Scientist: The target is UPF0225 protein Slit_2346 from Pseudomonadota: MKNQVTLCPCGSKKSFSACCAAYLDGSQIAATAEALMRSRYTAYAMLREDYLLATWHASARPASLGLAEDVPTKWLGLEVKRCEQQDADHAIVEFVARYKVGGRAYRLHEVSRFVRETGQWFYLDGDVG

The starting nanobody, numbered sequentially along its chain, is: EVQLLESGGGLVQPGGSLRLSCAASGRTISDFRIGWFRQAPGKGREFVATINLSGRKAYYGDSVKGRFTISRDNSKNTAYLQMNSLRAEDTAVYYCAATPLFTGGYFEDKYYDYWGQGTQVTVSS

Co-folded model of the target and the binder:
């Protein structure tokens, strides 16, 4: 398995170039909240703060994240549990992300809310737990 | 696991200063983002400040920006909150919190896994 193309960090089982690359380089806009959520996970794994801020709804967007300033989080995987389109402009994605810091493994379980404005999905906030 | 203990709270006059400490035990803070939150009577918990692992990047709530400074000394396993130009509205219980998570939720208490018991700060003439 040493010569495989690089799989997308988001766990889609596709190569990065066939999955999240087009979202991160701006040539495509995610058509669903799930596609956006997966691309945002990949952006965390690849330290693409610009993409994360650009896809954050302005009402909840942090001023910066400082991703490049820290010892890297090693993202270990993403499992999308469910996706629910609540109406044309609101959706949720429930996921578990696993990561490692300082030799210890952790998990993040979140039900994330997404809103669509002007044909584009944005991350709004989520319930952790 | 990491235990956090705040100290340095007390009674201070408006315009005064206090320095809070957050001493950690059980684990080194070098793997954690450290945050300070506060809760005034009858209010929800409010984000005050957060600092990344290296100590080179800090973020502040709008109500304290320019007056408070968060810092950390990983060799002493301790984080600090320097509070200057204190006002009556800064009266609250102040909590230190820690998380290994470095996503964009650093201003929300729900993303912090470990919490101290809090220290009271009272600003009164």

Colleague: All structures and binding outcomes here are computed rather than measured.

Scientist: Does the nanobody with Asp31→Gly in CDR1 and Leu53→Arg in CDR2 bind more tightly than our baseline, the starting design?

Colleague: No, it is predicted to bind far less tightly. In the baseline, Asp31 grazes target Val101 and Gly102, while Leu53 rests against target Asp70 and makes a backbone hydrogen bond to it. The variant cannot be placed reliably, so contacts don't explain the loss.

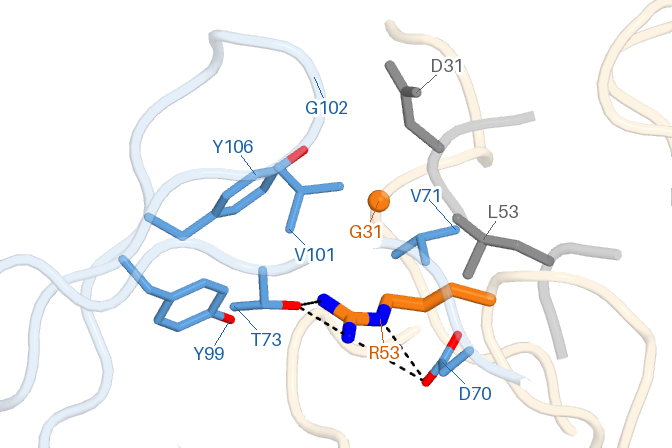
Leu53→Arg and Asp31→Gly near target Asp70, Val101 and Gly102, with old side chains gray, new ones orange and target residues blue. In every panel, a dashed line is a polar contact in that particular model; the text counts only contacts that most of the models share.

Scientist: Suppose we introduce Asp31→Tyr, Lys57→Arg and Tyr111→Phe. What happens to binding?

Colleague: Predicted binding decreases sharply, with no dependable pose. Lys57 in CDR2 originally lies against target Glu69, and Tyr111 in CDR3 hydrogen-bonds to target Glu110 and Tyr123. Phenylalanine lacks tyrosine's hydroxyl, which may matter, but so may the larger side chains at 31 and 57.

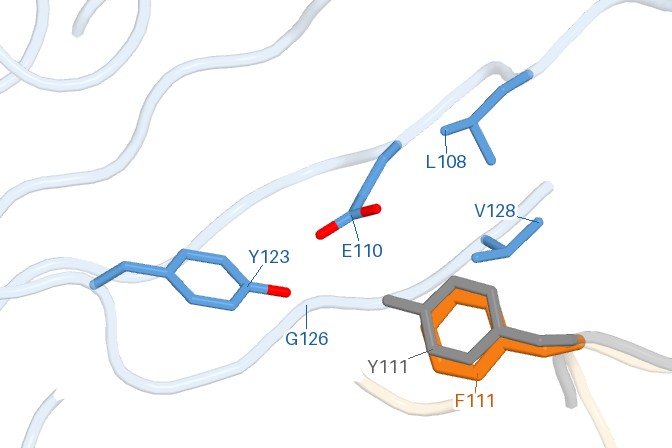
Tyr111→Phe near target Glu110, Tyr123 and Val128.

Scientist: Any binding penalty from Leu101→Met, Gly104→Leu and Tyr111→Thr, all in CDR3?

Colleague: Yes, a large predicted penalty. In the baseline, Leu101 touches target Tyr99 and Leu108, Gly104's backbone hydrogen-bonds to target Tyr44, and Tyr111 leans on target Glu110 and Val128. The variant's placement is too uncertain to say which contacts survive.

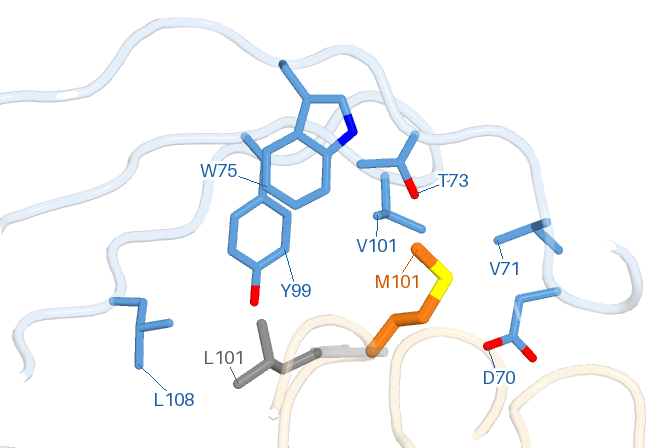
Leu101→Met near target Trp75, Tyr99 and Leu108.

Scientist: Will the target be bound less tightly after Tyr59→Trp and Pro100→Lys?

Colleague: Yes, far less tightly in the prediction. Tyr59 in CDR2 originally hydrogen-bonds to target Ser64, and Pro100 in CDR3 nestles among target Tyr99, Val101 and Tyr106. A charge may suit that nonpolar patch poorly, and tryptophan removes a hydroxyl, but there is no trustworthy pose to check either idea.

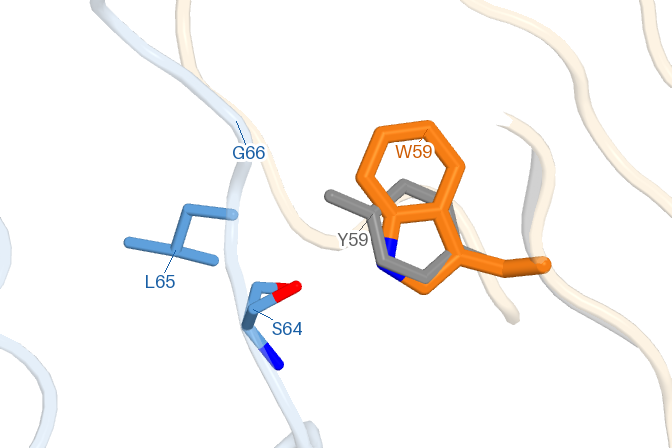
Tyr59→Trp, laid onto the earlier design's pose, near target Ser64, Leu65 and Gly66.

Scientist: Does Leu53→Glu alone give tighter binding than the baseline?

Colleague: No, weaker binding is predicted. Leucine's packing and backbone hydrogen bond with target Asp70 disappear, as does the salt bridge from binder Arg56 to target Glu69. Glutamate puts a negative charge beside Asp70, so repulsion is a likely cause.

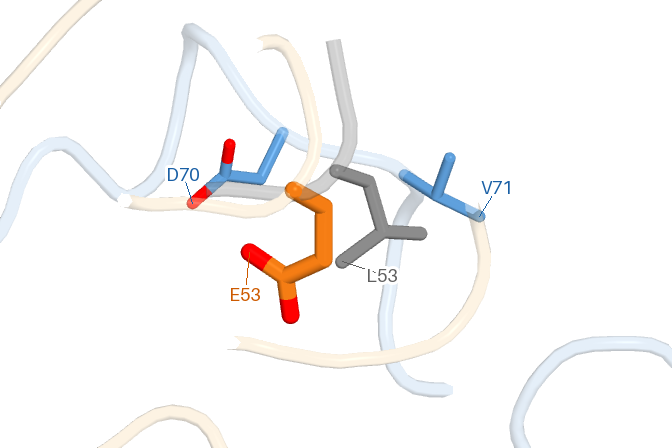
Leu53→Glu near target Asp70 and Val71.

Scientist: What happens to binding with Leu53→Met, Pro100→Val and Phe102→Val?

Colleague: Predicted binding increases, and this becomes the baseline. Met53 keeps the backbone bond to target Asp70 but packs against target Val71 and Val101. Val100, which has the amide hydrogen proline lacks, makes a backbone hydrogen bond to target Tyr99. Position 102 trades target Asp70 for Trp75 and Tyr99.

Nearby, binder Ser54 gains hydrogen bonds to target Glu69 and Asp70, while binder Asn52 loses its hydrogen bond and Arg56 its salt bridge. Better matching of nonpolar surfaces may explain the gain, though no single mutation can take the credit.

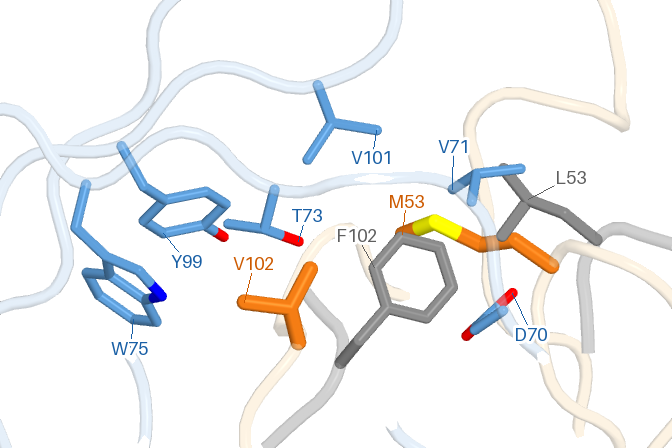
Phe102→Val and Leu53→Met near target Asp70, Val71, Trp75 and Tyr99.

Scientist: Is there a penalty for Val102→Ile with Tyr111→His?

Colleague: Yes, a penalty is predicted. Isoleucine keeps valine's contacts and adds target Thr73. Histidine still touches target Val128, but loses the hydrogen bond that Tyr111 makes to target Gly126's backbone in this baseline. That loss may outweigh the extra packing.

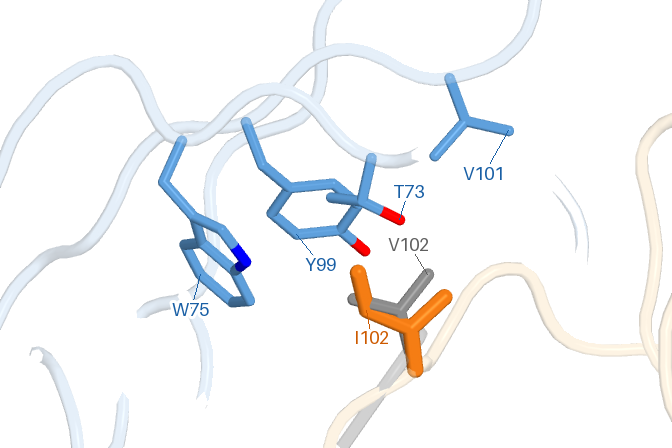
Val102→Ile near target Thr73, Trp75 and Tyr99.

Scientist: Is the target held less tightly after Asn52→Trp and Tyr111→Val?

Colleague: Yes, less tightly, as modelled. Tryptophan extends position 52's reach from target Asp70 to Leu65 and Gly66, but Val111 makes no lasting contact. Binder Tyr59 and Val100 also lose hydrogen bonds, and either mutation could be responsible.

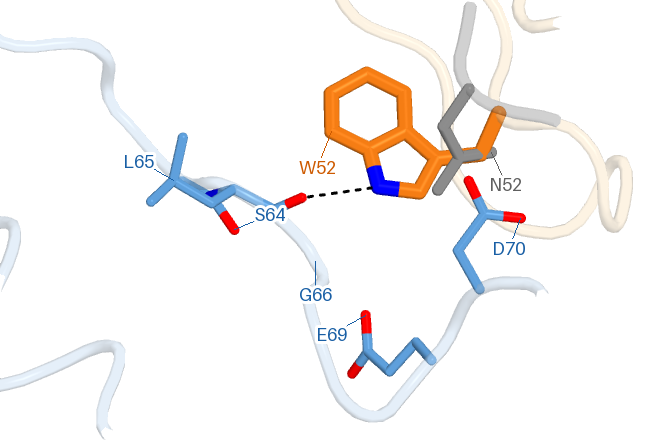
Asn52→Trp near target Leu65, Gly66 and Asp70.

Scientist: Does the variant with Thr103→Ile and Gly104→Lys bind more tightly than the baseline?

Colleague: No, it is expected to bind far less tightly. Ile103 retains threonine's packing against target Tyr44 and Trp75. Where glycine hardly touches anything, Lys104 forms a salt bridge with target Glu110 and a hydrogen bond to target Tyr123. However, the nanobody shifts, and its Ser54 loses both hydrogen bonds. Accommodating more bulk in CDR3 may pull CDR2 out of place.

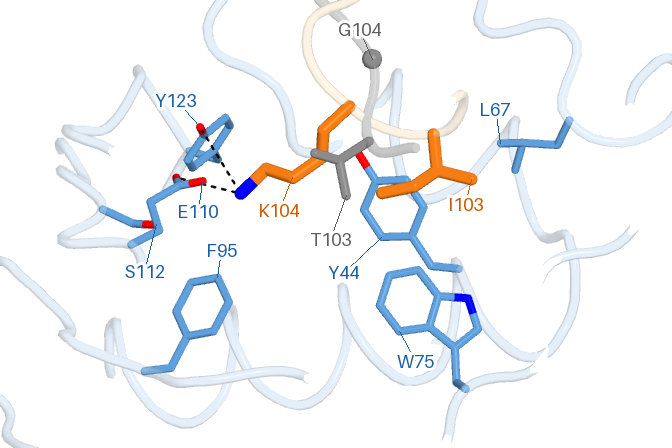
Gly104→Lys and Thr103→Ile near target Tyr44, Trp75, Glu110 and Tyr123.

Scientist: Suppose we introduce only Asn52→Leu. What happens?

Colleague: Computed binding increases, and Leu52 joins the baseline. Asparagine touches only target Asp70, whereas leucine also meets Gly66 and Glu69. This broader packing by a medium-sized side chain seems to outweigh the loss of binder Tyr59's hydrogen bond to target Ser64's backbone.

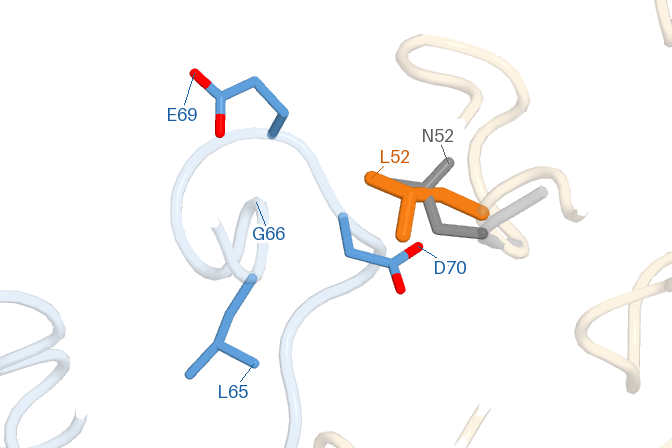
Asn52→Leu near target Gly66, Glu69 and Asp70.

Scientist: Any penalty from Leu52→Asn together with Val102→Pro?

Colleague: Yes, a large one is predicted. Asn52 hydrogen-bonds to target Glu69 and Asp70 but gives up leucine's wider packing, undoing the previous gain. Pro102 keeps valine's aromatic partners and adds target Thr73, yet binder Asp31 loses a salt bridge the baseline makes with target Arg104. Proline's constrained backbone may carry its own cost.

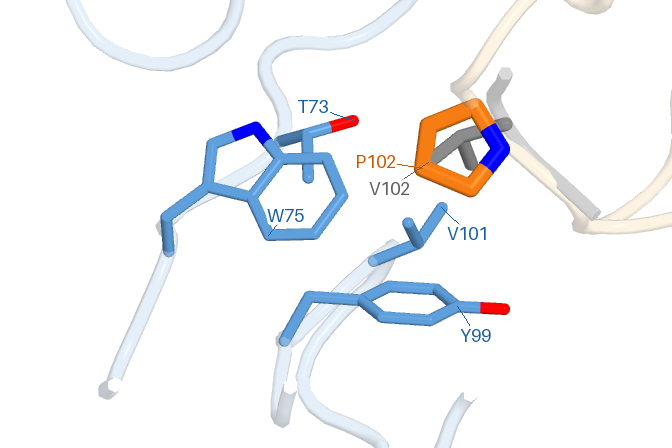
Val102→Pro near target Thr73, Trp75 and Tyr99.

Scientist: Will binding be weaker after Arg27→Ile, Val100→Ala and Tyr111→Pro?

Colleague: Yes, far weaker in the prediction. Ala100 preserves valine's contacts, but Ile27 in CDR1 lets go of target Arg104 and Tyr106, and Pro111 of target Gly126 and Val128. Binder Lys110 also loses its salt bridge to target Asp125. Losses in both loops plausibly add up.

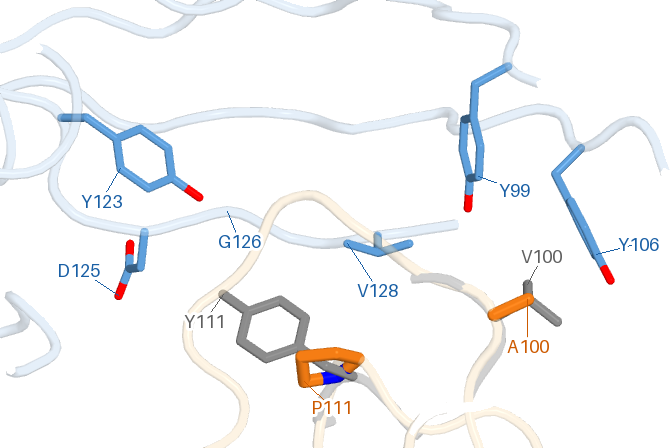
Val100→Ala and Tyr111→Pro near target Tyr99, Tyr106, Gly126 and Val128.

Scientist: Does the Arg56→Lys variant bind more tightly than the baseline?

Colleague: No, about as tightly, by prediction, so Arg56 stays. Arginine in this CDR2 position only brushes target Glu69, while lysine settles against it. Both offer a positive charge near that acid, which may be why little changes.

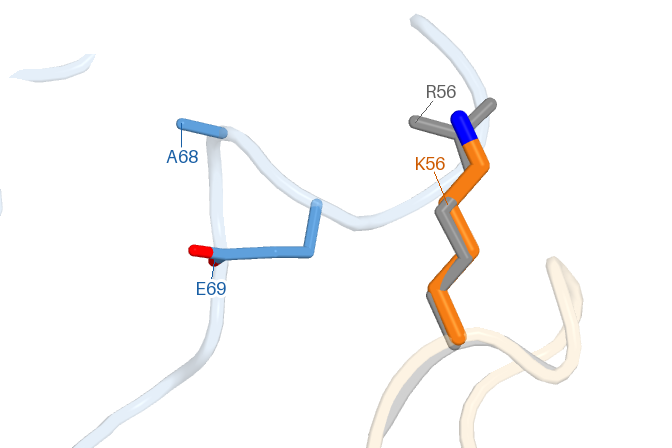
Arg56→Lys near target Ala68 and Glu69.

Scientist: What happens to binding if Thr28→Ser and Gly105→Ser go in together?

Colleague: Predicted binding increases, and both enter the baseline. Position 28 in CDR1 has no stable target contact before or after. Ser105 in CDR3 hydrogen-bonds to target Ala60's backbone, where glycine has no steady partner. Neighboring binder Tyr106 and Phe107 gain packing along target Ala60, Arg61 and Pro62, although Gly104 loses a backbone bond to target Tyr44. The contacts point toward Ser105, but this trial doesn't isolate it.

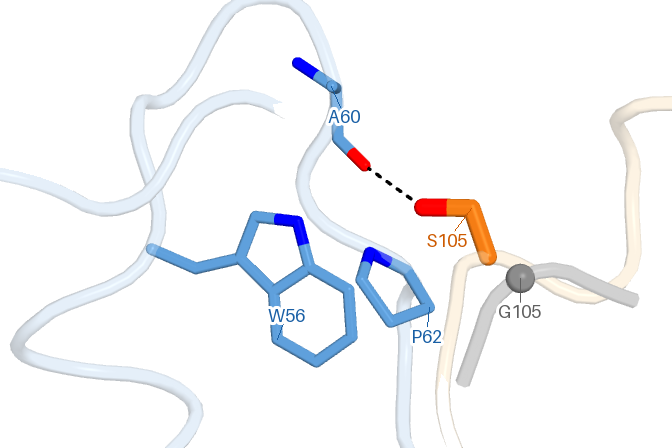
Gly105→Ser near target Trp56, Ala60 and Pro62.

Scientist: Does Asp31→Pro carry a binding penalty?

Colleague: Yes, a predicted penalty. Aspartate's salt bridge with target Arg104 gives way to a faint touch on target Val101. Binder Val100 also loses its backbone bond to target Tyr99, and Val102 its contact with target Trp75. Both the missing charge and a stiffer CDR1 could contribute.

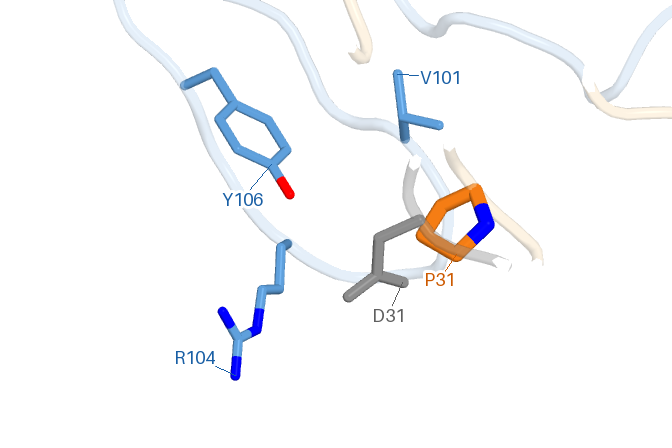
Asp31→Pro near target Val101, Arg104 and Tyr106.

Scientist: Will the target be bound less tightly after Ser105→Asn?

Colleague: No, about equally tightly in the model, so Ser105 stays. Asparagine keeps the bond to target Ala60's backbone and touches target Pro62, while binder Tyr106 loses its contact with that proline. Either small polar residue seems to serve.

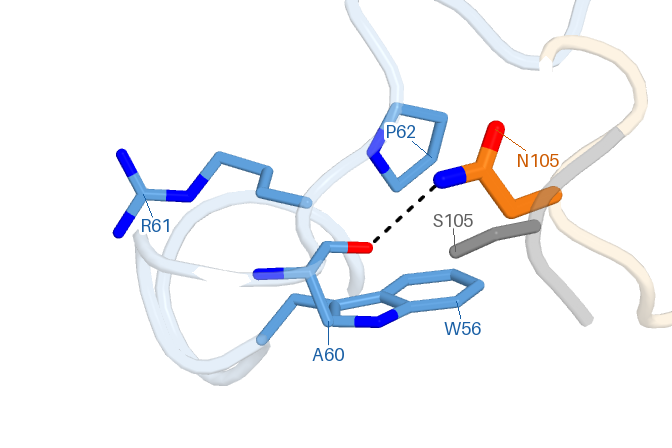
Ser105→Asn near target Ala60, Arg61 and Pro62.

Scientist: Do Arg33→Glu and Val100→Thr tighten binding relative to the baseline?

Colleague: No, predicted binding is far weaker. Arg33 in CDR1 only skims target Leu65 and Asp70, but glutamate brings a like charge close to that aspartate. Thr100 still touches target Tyr106 but loses the backbone bond to target Tyr99. Repulsion would echo Leu53→Glu, though here the effects can't be separated.

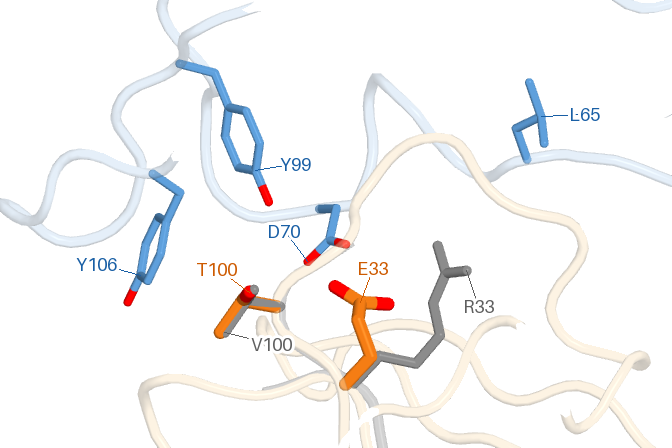
Val100→Thr and Arg33→Glu near target Leu65, Asp70, Tyr99 and Tyr106.

Scientist: Suppose we introduce Ser54→His, Val100→Trp and Gly104→Tyr. What happens to binding?

Colleague: Predicted binding drops steeply. In the baseline, Ser54 hydrogen-bonds to target Glu69 and Asp70, Val100 to target Tyr99, and Gly104 lightly touches target Tyr44, Trp56 and Leu65. Rings could crowd all three sites, but without a reliable pose that remains a guess.

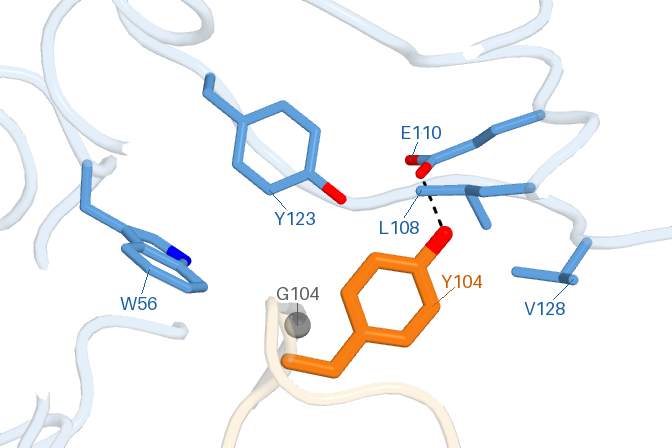
Gly104→Tyr near target Trp56, Leu108, Glu110 and Tyr123.

Scientist: Which design comes out best overall?

Colleague: The one carrying Thr28→Ser, Asn52→Leu, Leu53→Met, Pro100→Val, Phe102→Val and Gly105→Ser. It has a confidently modelled interface and is predicted to bind far better than the start: EVQLLESGGGLVQPGGSLRLSCAASGRSISDFRIGWFRQAPGKGREFVATILMSGRKAYYGDSVKGRFTISRDNSKNTAYLQMNSLRAEDTAVYYCAATVLVTGSYFEDKYYDYWGQGTQVTVSS

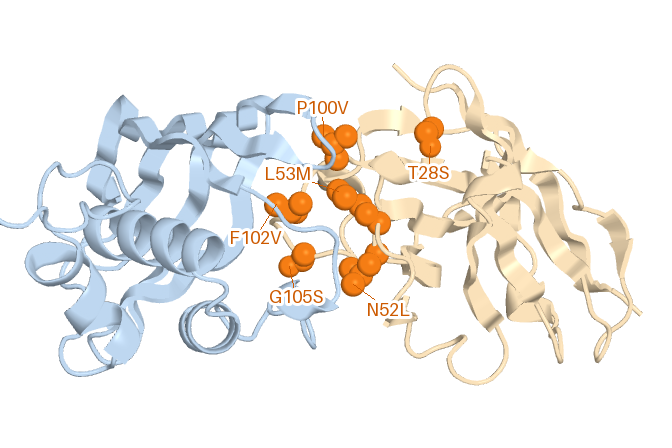
The whole final complex, with the target pale blue, the binder pale orange and side chains that differ from the start as orange spheres.

Scientist: What does this target want from a binder?

Colleague: In CDR2, the predictions favor medium-sized nonpolar side chains at 52 and 53 against the target's Gly66 to Val71 stretch, with hydrogen bonds from Ser54 and Tyr59. Position 56 accepts arginine or lysine. In CDR1, they favor keeping Asp31 opposite target Arg104.

In CDR3, they favor valines at 100 and 102 against target Tyr99, Tyr106 and Trp75, a small polar residue at 105 for target Ala60's backbone, and tyrosine at 111 beside target Gly126 and Val128.

They disfavor negative charge near target Asp70, proline at binder 31 or 102, and bulk in place of Gly104, even when it adds a salt bridge. Many of these preferences come from combined mutations, so they are less certain than those seen singly at 31, 52, 53 and 56.